Q: The target is a bacterial Gfo/Idh/MocA-like oxidoreductase N-terminal domain-containing protein, with this sequence: MRKITILMIGLGRIGGKFYEQFTQMNSENIEIIGISEPNRDNPLLDDAQDRGIPNFPDFEEALDQFGSEIDIIMDTSNRAELKQAIRQALQERKNQHTVLVPMVVDYLMWYLLPGSEAIPQSHHENIGY

The starting antibody Fv, numbered sequentially along each chain, is: VH: EVQLVESGPSLVKPSQTLSLTCSVTGDSVTSGYWNWIRKFPGNKLEFMGYINDNGYTKYKPSLKSRISITRDTSKNQYFLQLNSVTAEDTATYYCARLIGPRPRDYEPGSYWGQGTSVTVSS VL: DIQMTQTTSSLSASLGDGITISCRASQDIQNFLNWYQQKPDGTVKLLIYYASNLQSGVPSRFSGSGSGTDYSLTISNLEQEDIATYFCQQFLPALPTFGGGTKLEIK

The two are predicted to dock like this:
Amino acid sequence: MRKITILMIGLGRIGGKFYEQFTQMNSENIEIIGISEPNRDNPLLDDAQDRGIPNFPDFEEALDQFGSEIDIIMDTSNRAELKQAIRQALQERKNQHTVLVPMVVDYLMWYLLPGSEAIPQSHHENIGY
Amino acid sequence: EVQLVESGPSLVKPSQTLSLTCSVTGDSVTSGYWNWIRKFPGNKLEFMGYINDNGYTKYKPSLKSRISITRDTSKNQYFLQLNSVTAEDTATYYCARLIGPRPRDYEPGSYWGQGTSVTVSS
Amino acid sequence: DIQMTQTTSSLSASLGDGITISCRASQDIQNFLNWYQQKPDGTVKLLIYYASNLQSGVPSRFSGSGSGTDYSLTISNLEQEDIATYFCQQFLPALPTFGGGTKLEIK
Repeated sequence: MRKITILMIGLGRIGGKFYEQFTQMNSENIEIIGISEPNRDNPLLDDAQDRGIPNFPDFEEALDQFGSEIDIIMDTSNRAELKQAIRQALQERKNQHTVLVPMVVDYLMWYLLPGSEAIPQSHHENIGY
Repeated sequence: EVQLVESGPSLVKPSQTLSLTCSVTGDSVTSGYWNWIRKFPGNKLEFMGYINDNGYTKYKPSLKSRISITRDTSKNQYFLQLNSVTAEDTATYYCARLIGPRPRDYEPGSYWGQGTSVTVSS
Repeated sequence: DIQMTQTTSSLSASLGDGITISCRASQDIQNFLNWYQQKPDGTVKLLIYYASNLQSGVPSRFSGSGSGTDYSLTISNLEQEDIATYFCQQFLPALPTFGGGTKLEIK
């Protein structure tokens, strides 16, 4: 069975924690296939480079490069317009395989992590589809 | 083993449409990215476009107005159409399966056809 | 578009020598770089992928190195069969681009 592949969009407070958890797992079953982080000063970009994980500041470039090899898109930015853009980009590419994780599922997984802090109040809007 | 073979005319008149076929064996054209690349006199290589596993196509912007890539999954073939050709379209045309940006546990490698020479001339 | 530059268009070397072919990208391509060999008969063969990985079946006298914008192909212990044109190709965006090629002749 091939690994479950994840495109991570944003390596901020929440996304960065997930990145660290996934890379530290050393799993035979999951991998980060790429990231989309526009902040070039983000220190996790050095770790991504060392691990051979490509960064695509524009997420559509990652969709073009990987297509249906992406199983999961994880966007923790809590930006509804970005999630809509991602869904539209998948539809335009006829991609019926890749799943965009709803924010409520990102938060569920966050609270399953050891030592997770409460989600900031500003992130509680529009957390569904 | 994946094999690709180009076929089509070797001479096309200016303003006509160039049509080429790539016949694929050893893998399905519904799996992965299937490319058209051309080599100009003087050995410059140019990527033209692809069709992927979902049937989505993407083209070099300078060609977008006159290029079309399609496929026939029942024959395991994919096609190039280039409209309104000029002498500048004289080149050797290759179909190719290129290695992706990230190695996977299984990677089929890079496979190119032998190329087909096309001259655009009156 | 990301431009790929091979400043040396032609090289001449003796059998048994080593050579290095350079390739520069107009922006950081994160090691998404392939090296191809095109023989005089027109056939194209992948030599190196992802900057430094040797393709199966390619002799170990071929090697790739570099990062960021600067990459190199090294061929050691040159043999007659190495007469070819060598291309770099970036594939970081979905639309790959190629270097202008370096023609190798052996005296």

A: All structures and outcomes here are computed by a model, and none has been tested experimentally.

Q: What happens with heavy G109L and light P93L?

A: The mutant is predicted to bind far worse. Heavy Gly109 in CDR-H3 has no stable contact with the target, and light Pro93 in CDR-L3 only grazes target Gln65. With both leucines, the model cannot place the antibody reliably. Glycine and proline both shape loops, so the backbone may be disturbed, but neither change can be blamed individually.

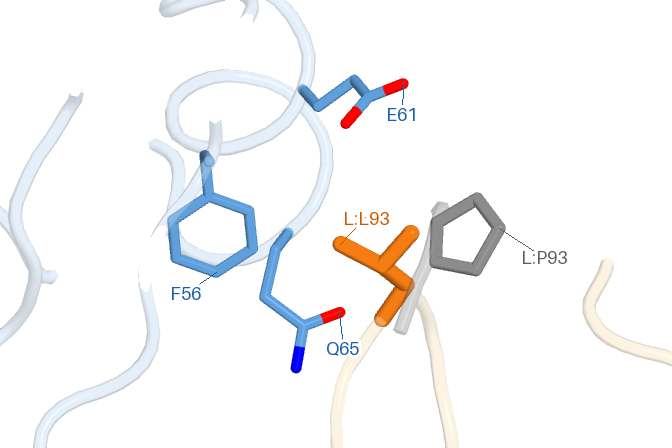
Light P93L near target Phe56, Glu61 and Gln65, with the old side chain gray, the new one orange and target residues blue. In every panel, a dashed line is a polar contact in that particular model; the description keeps to bonds found in a majority of the models.

Q: What about heavy D53L with light Y50Q?

A: Predicted binding is worse than for the starting design, which remains the incumbent. Heavy Asp53 in CDR-H2 brushes target Ser68, and light Tyr50 in CDR-L2 brushes target Gly52. Neither replacement holds a contact, though such faint losses explain little.

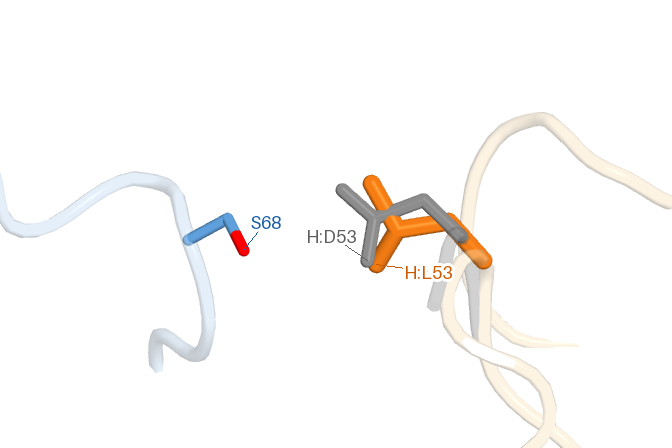
Heavy D53L beside target Ser68.

Q: And heavy D53N with heavy Y56T?

A: This pair is predicted to bind worse. Heavy Tyr56 in CDR-H2 lies against Glu92 and Arg93 on a target helix, and the shorter threonine loses both. Heavy Asn53 only skims target Glu69. The pose moves, and despite some new contacts, heavy Asn54 leaves target Ser68 and Lys94. Losing the broad aromatic ring is a plausible cause, though it is not isolated.

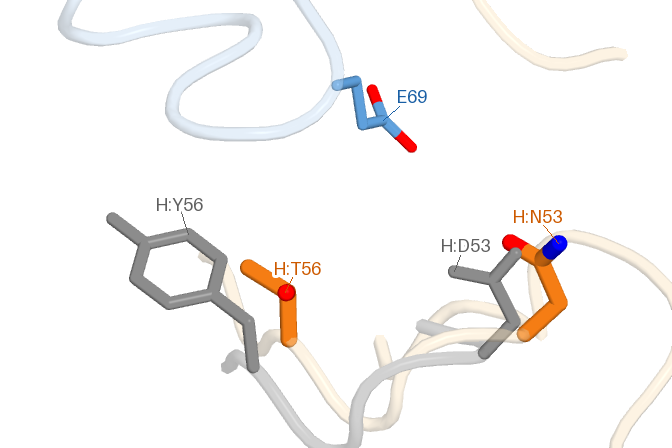
Heavy Y56T and D53N with target Glu69, the old binder laid onto the new pose.

Q: How do heavy D53E and heavy P101L fare?

A: They leave predicted binding about the same, so the incumbent stays. The longer heavy Glu53 reaches a hydrogen bond with the backbone of target Ser68. In CDR-H3, heavy Pro101 rests against target Gln65 and Phe66, while leucine keeps Phe66 and trades Gln65 for Glu69. The changes may each be neutral or may cancel.

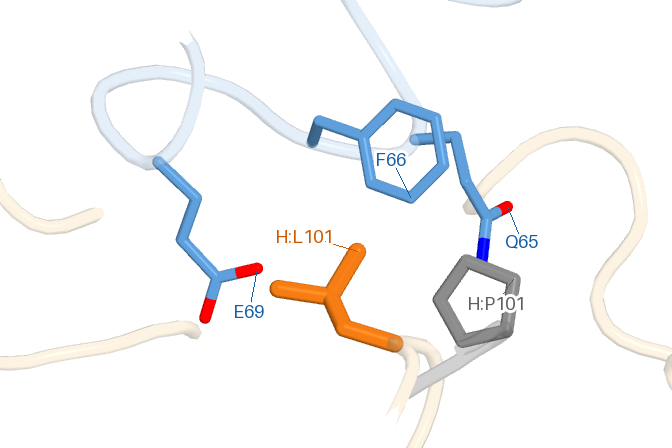
Heavy P101L among target Gln65, Phe66 and Glu69.

Q: What do heavy Y50K and heavy G100R do?

A: The mutant is predicted to bind better and becomes the incumbent. In CDR-H2, heavy Tyr50 hardly reaches target Asp64, whereas lysine hydrogen-bonds to target Gln65. In CDR-H3, heavy Gly100 offers no contact, whereas arginine forms a salt bridge with target Glu69. The pose adjusts, and heavy Tyr33 in CDR-H1 gives up a hydrogen bond to the target's Asp64 backbone to settle against Gln65 and Phe66, bonding to the latter's backbone. Long, positive side chains seem to suit this acidic stretch.

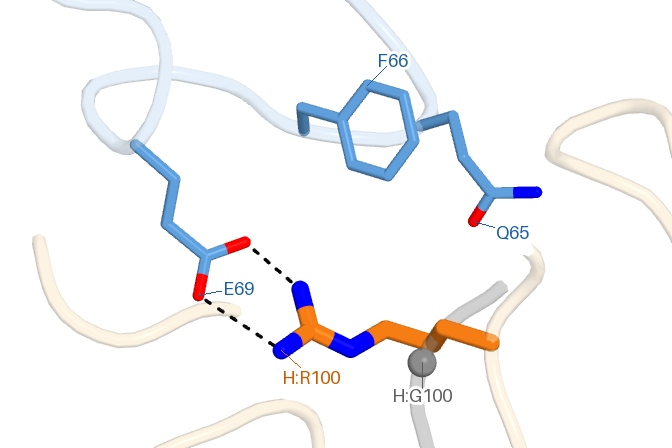
Heavy G100R with target Gln65, Phe66 and Glu69.

Q: What does light F32L do on that background?

A: It is predicted to make binding worse. Light Phe32 in CDR-L1 sits against Pro54 in a target loop. Leucine keeps that contact, but heavy Pro101 and light Leu92 lose theirs with the same proline. Aromatic rings stack well against proline, so the flat face may matter more than hydrophobicity alone.

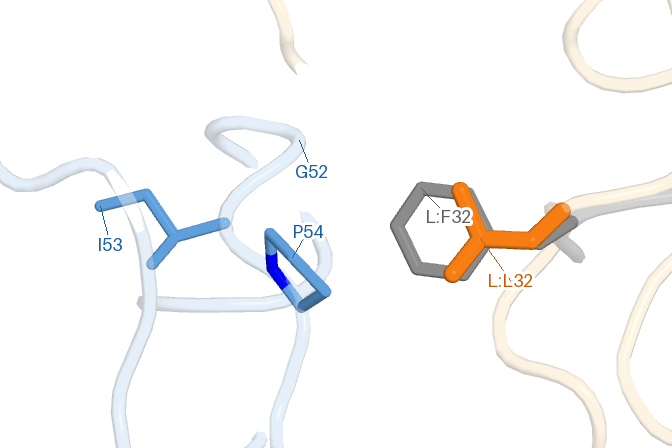
Light F32L beside target Gly52, Ile53 and Pro54.

Q: What about heavy K50Y with heavy N52Y?

A: Far worse binding is predicted. Restoring heavy Tyr50 swaps the hydrogen bond to target Gln65 for a glancing contact with Asp64. Heavy Asn52 in CDR-H2 just grazes target Gly67, and tyrosine there bonds to the target's Ser68 backbone. However, the pose moves and heavy Tyr33 loses its hold on target Gln65 and Phe66, which probably outweighs that gain.

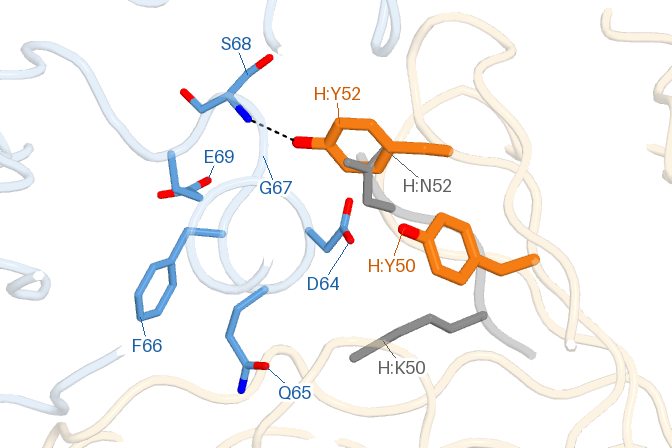
Heavy N52Y and K50Y along the target stretch from Asp64 to Glu69.

Q: And light F32M with light L92E?

A: This mutant is predicted to bind far worse, and no dependable complex emerges. In the incumbent, light Phe32 and Leu92 of CDR-L3 both cover target Pro54, and Leu92 also meets target Phe56. Removing a ring and putting a charge against this nonpolar patch could both hurt.

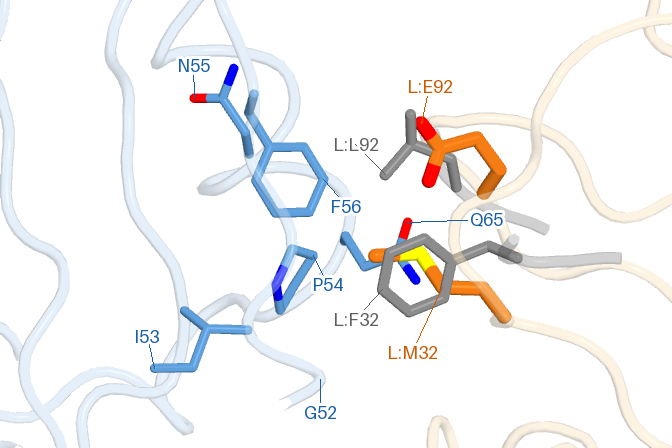
Light F32M and L92E with target residues including Pro54, Phe56 and Gln65.

Q: What does heavy N52Y do alone?

A: Predicted binding is essentially unchanged, and the change is not kept. The tyrosine lies against target Asp64 and bonds to its backbone, but heavy Tyr33 and Asn54 lose hydrogen bonds to target Gly67 and Ser68, with Asn54 finding others. Since this change is tolerated alone, the earlier pair's large drop points to losing heavy Lys50, at least when Tyr52 is present.

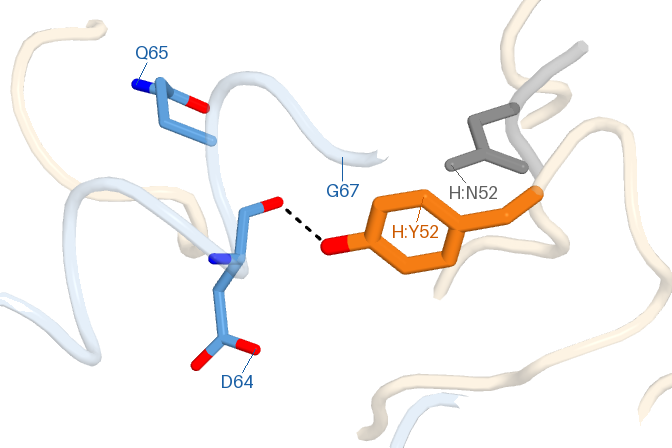
Heavy N52Y near target Asp64, Gln65 and Gly67.

Q: How about heavy R100I with light L92R?

A: The prediction is for much worse binding. Heavy Ile100 touches target Phe66 but cannot make the salt bridge to Glu69. Light Arg92 keeps target Phe56 and gains a salt bridge with Glu61 and a hydrogen bond to the Asn55 backbone, yet loses Pro54 and the backbone bond to Gln65. The pose changes, again pulling heavy Tyr33 off target Gln65 and Phe66. A new salt bridge apparently cannot make up for these losses.

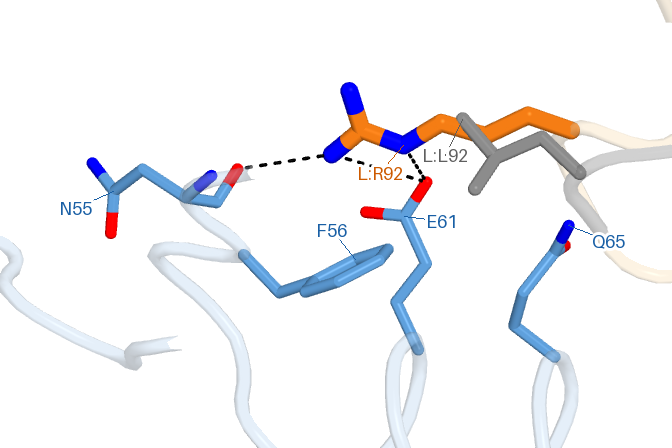
Light L92R with target Asn55, Phe56, Glu61 and Gln65, the old binder laid onto the new pose.

Q: What happens with heavy Y106P and light F91S?

A: The pair is predicted to bind better, and both changes enter the incumbent. The contacts do not explain why. Heavy position 106 in CDR-H3 has no lasting target contact either way, and light position 91 in CDR-L3 only brushes target Gln65 before and after. Heavy Pro101 and light Leu92 even lose target Pro54, as they do with light F32L. An effect on loop shape is possible.

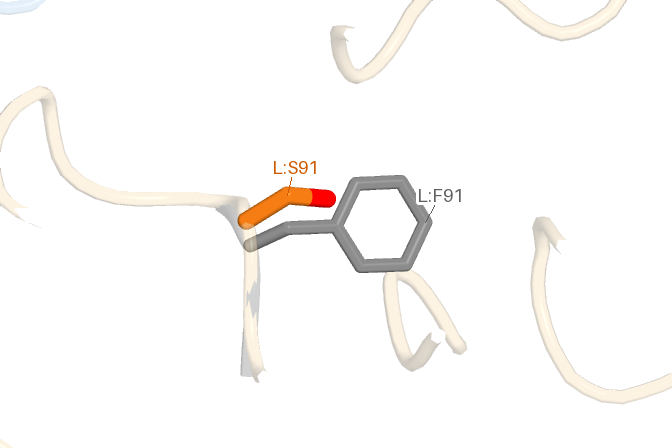
Light F91S, with no target residue close enough to be drawn.

Q: And light P93L by itself, on this incumbent?

A: It is predicted to bind better and is carried forward. Where proline only grazes target Gln65, leucine lies against target Pro57 and Glu61, and its backbone hydrogen-bonds to Gln65. Leucine has more reach and a backbone NH that proline lacks, and both may help. Heavy Pro101 also regains target Pro54. The first mutant's poor result may therefore reflect heavy G109L or the different background.

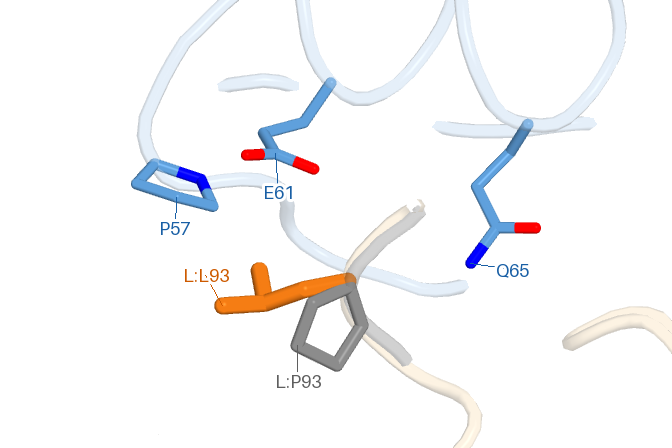
Light P93L among target Pro57, Glu61 and Gln65.

Q: What about heavy Y56D with light A94R?

A: Together they are predicted to bind far worse. Heavy Asp56 loses the tyrosine's contacts with target Glu92 and Arg93 and only skims Ser68. Light Ala94 in CDR-L3 fits against target Asp64 and bonds through its backbone to Glu61, while arginine turns to Gln65 instead. The pose moves, and heavy Tyr33 leaves target Gln65 and Phe66 for Glu69. The lost ring, the added bulk or both could be responsible.

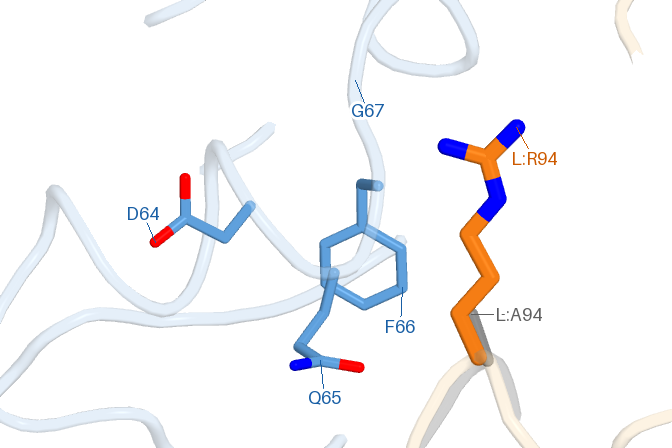
Light A94R with target Asp64, Gln65, Phe66 and Gly67, the old binder laid onto the new pose.

Q: What does light Y50R do?

A: It makes little difference to predicted binding, so the incumbent stands. By now light Tyr50 bonds to the backbone of target Gln49 and rests on Gly52. Arginine holds neither contact, but heavy Pro103 in CDR-H3 gains target Ile33, Ile53 and Pro54, perhaps compensating.

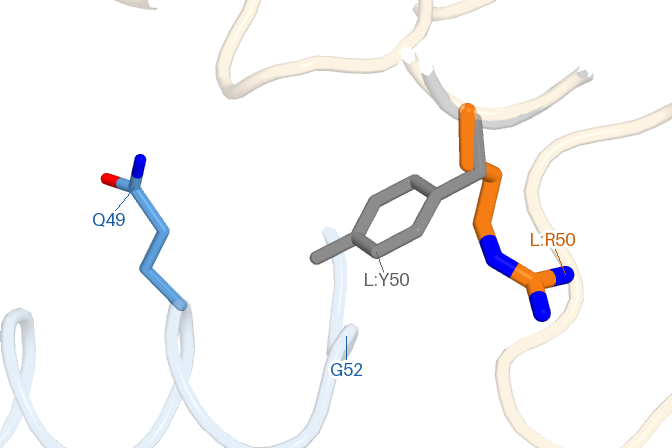
Light Y50R near target Gln49 and Gly52.

Q: Which design is best overall?

A: The one carrying heavy Y50K, G100R and Y106P with light F91S and P93L. It is predicted to bind far better than the start, with a confidently modelled interface. Its sequence is: VH: EVQLVESGPSLVKPSQTLSLTCSVTGDSVTSGYWNWIRKFPGNKLEFMGKINDNGYTKYKPSLKSRISITRDTSKNQYFLQLNSVTAEDTATYYCARLIRPRPRDPEPGSYWGQGTSVTVSS VL: DIQMTQTTSSLSASLGDGITISCRASQDIQNFLNWYQQKPDGTVKLLIYYASNLQSGVPSRFSGSGSGTDYSLTISNLEQEDIATYFCQQSLLALPTFGGGTKLEIK

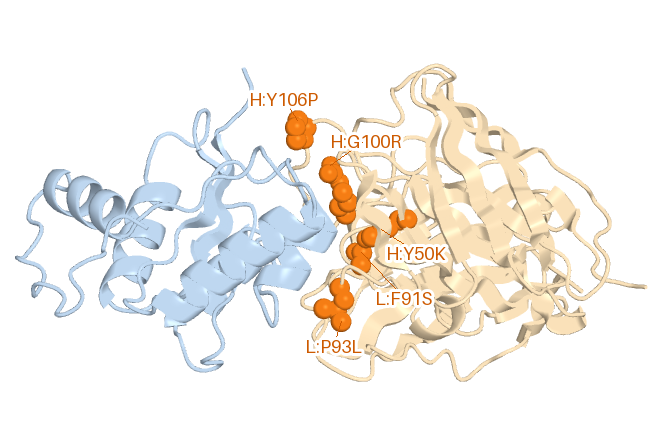
The whole final complex, with the target pale blue, the binder pale orange and side chains that differ from the start as orange spheres.

Q: What does this target want from a binder?

A: The predictions favor a firm hold on target Gln65 and Phe66, with heavy Tyr33 and Pro101 against them and the backbone of light residues 91 to 93 bonding to Gln65. They favor positive side chains facing the acidic residues: heavy Lys58 at target Asp64, heavy Arg100 at Glu69, and heavy Arg102 at Glu31 and Glu69. Lysine is also preferred to tyrosine at heavy 50, although its bond to target Gln65 is not a steady feature of the final model.

The target's loop from Pro54 to Pro57 appears to want nonpolar partners, namely an aromatic ring at light 32 and leucines at light 92 and 93. Heavy Tyr56 covers target Glu92 and Arg93, and the small light Ala94 fits beside target Asp64.

The predictions argue against replacing light Phe32. On the less direct evidence of paired changes, they also argue against shrinking heavy Tyr56, removing the charge at heavy 100, or putting a charged residue at light 92 or 94. New contacts do not pay off in these models when the pose moves and heavy Tyr33 leaves target Gln65 and Phe66.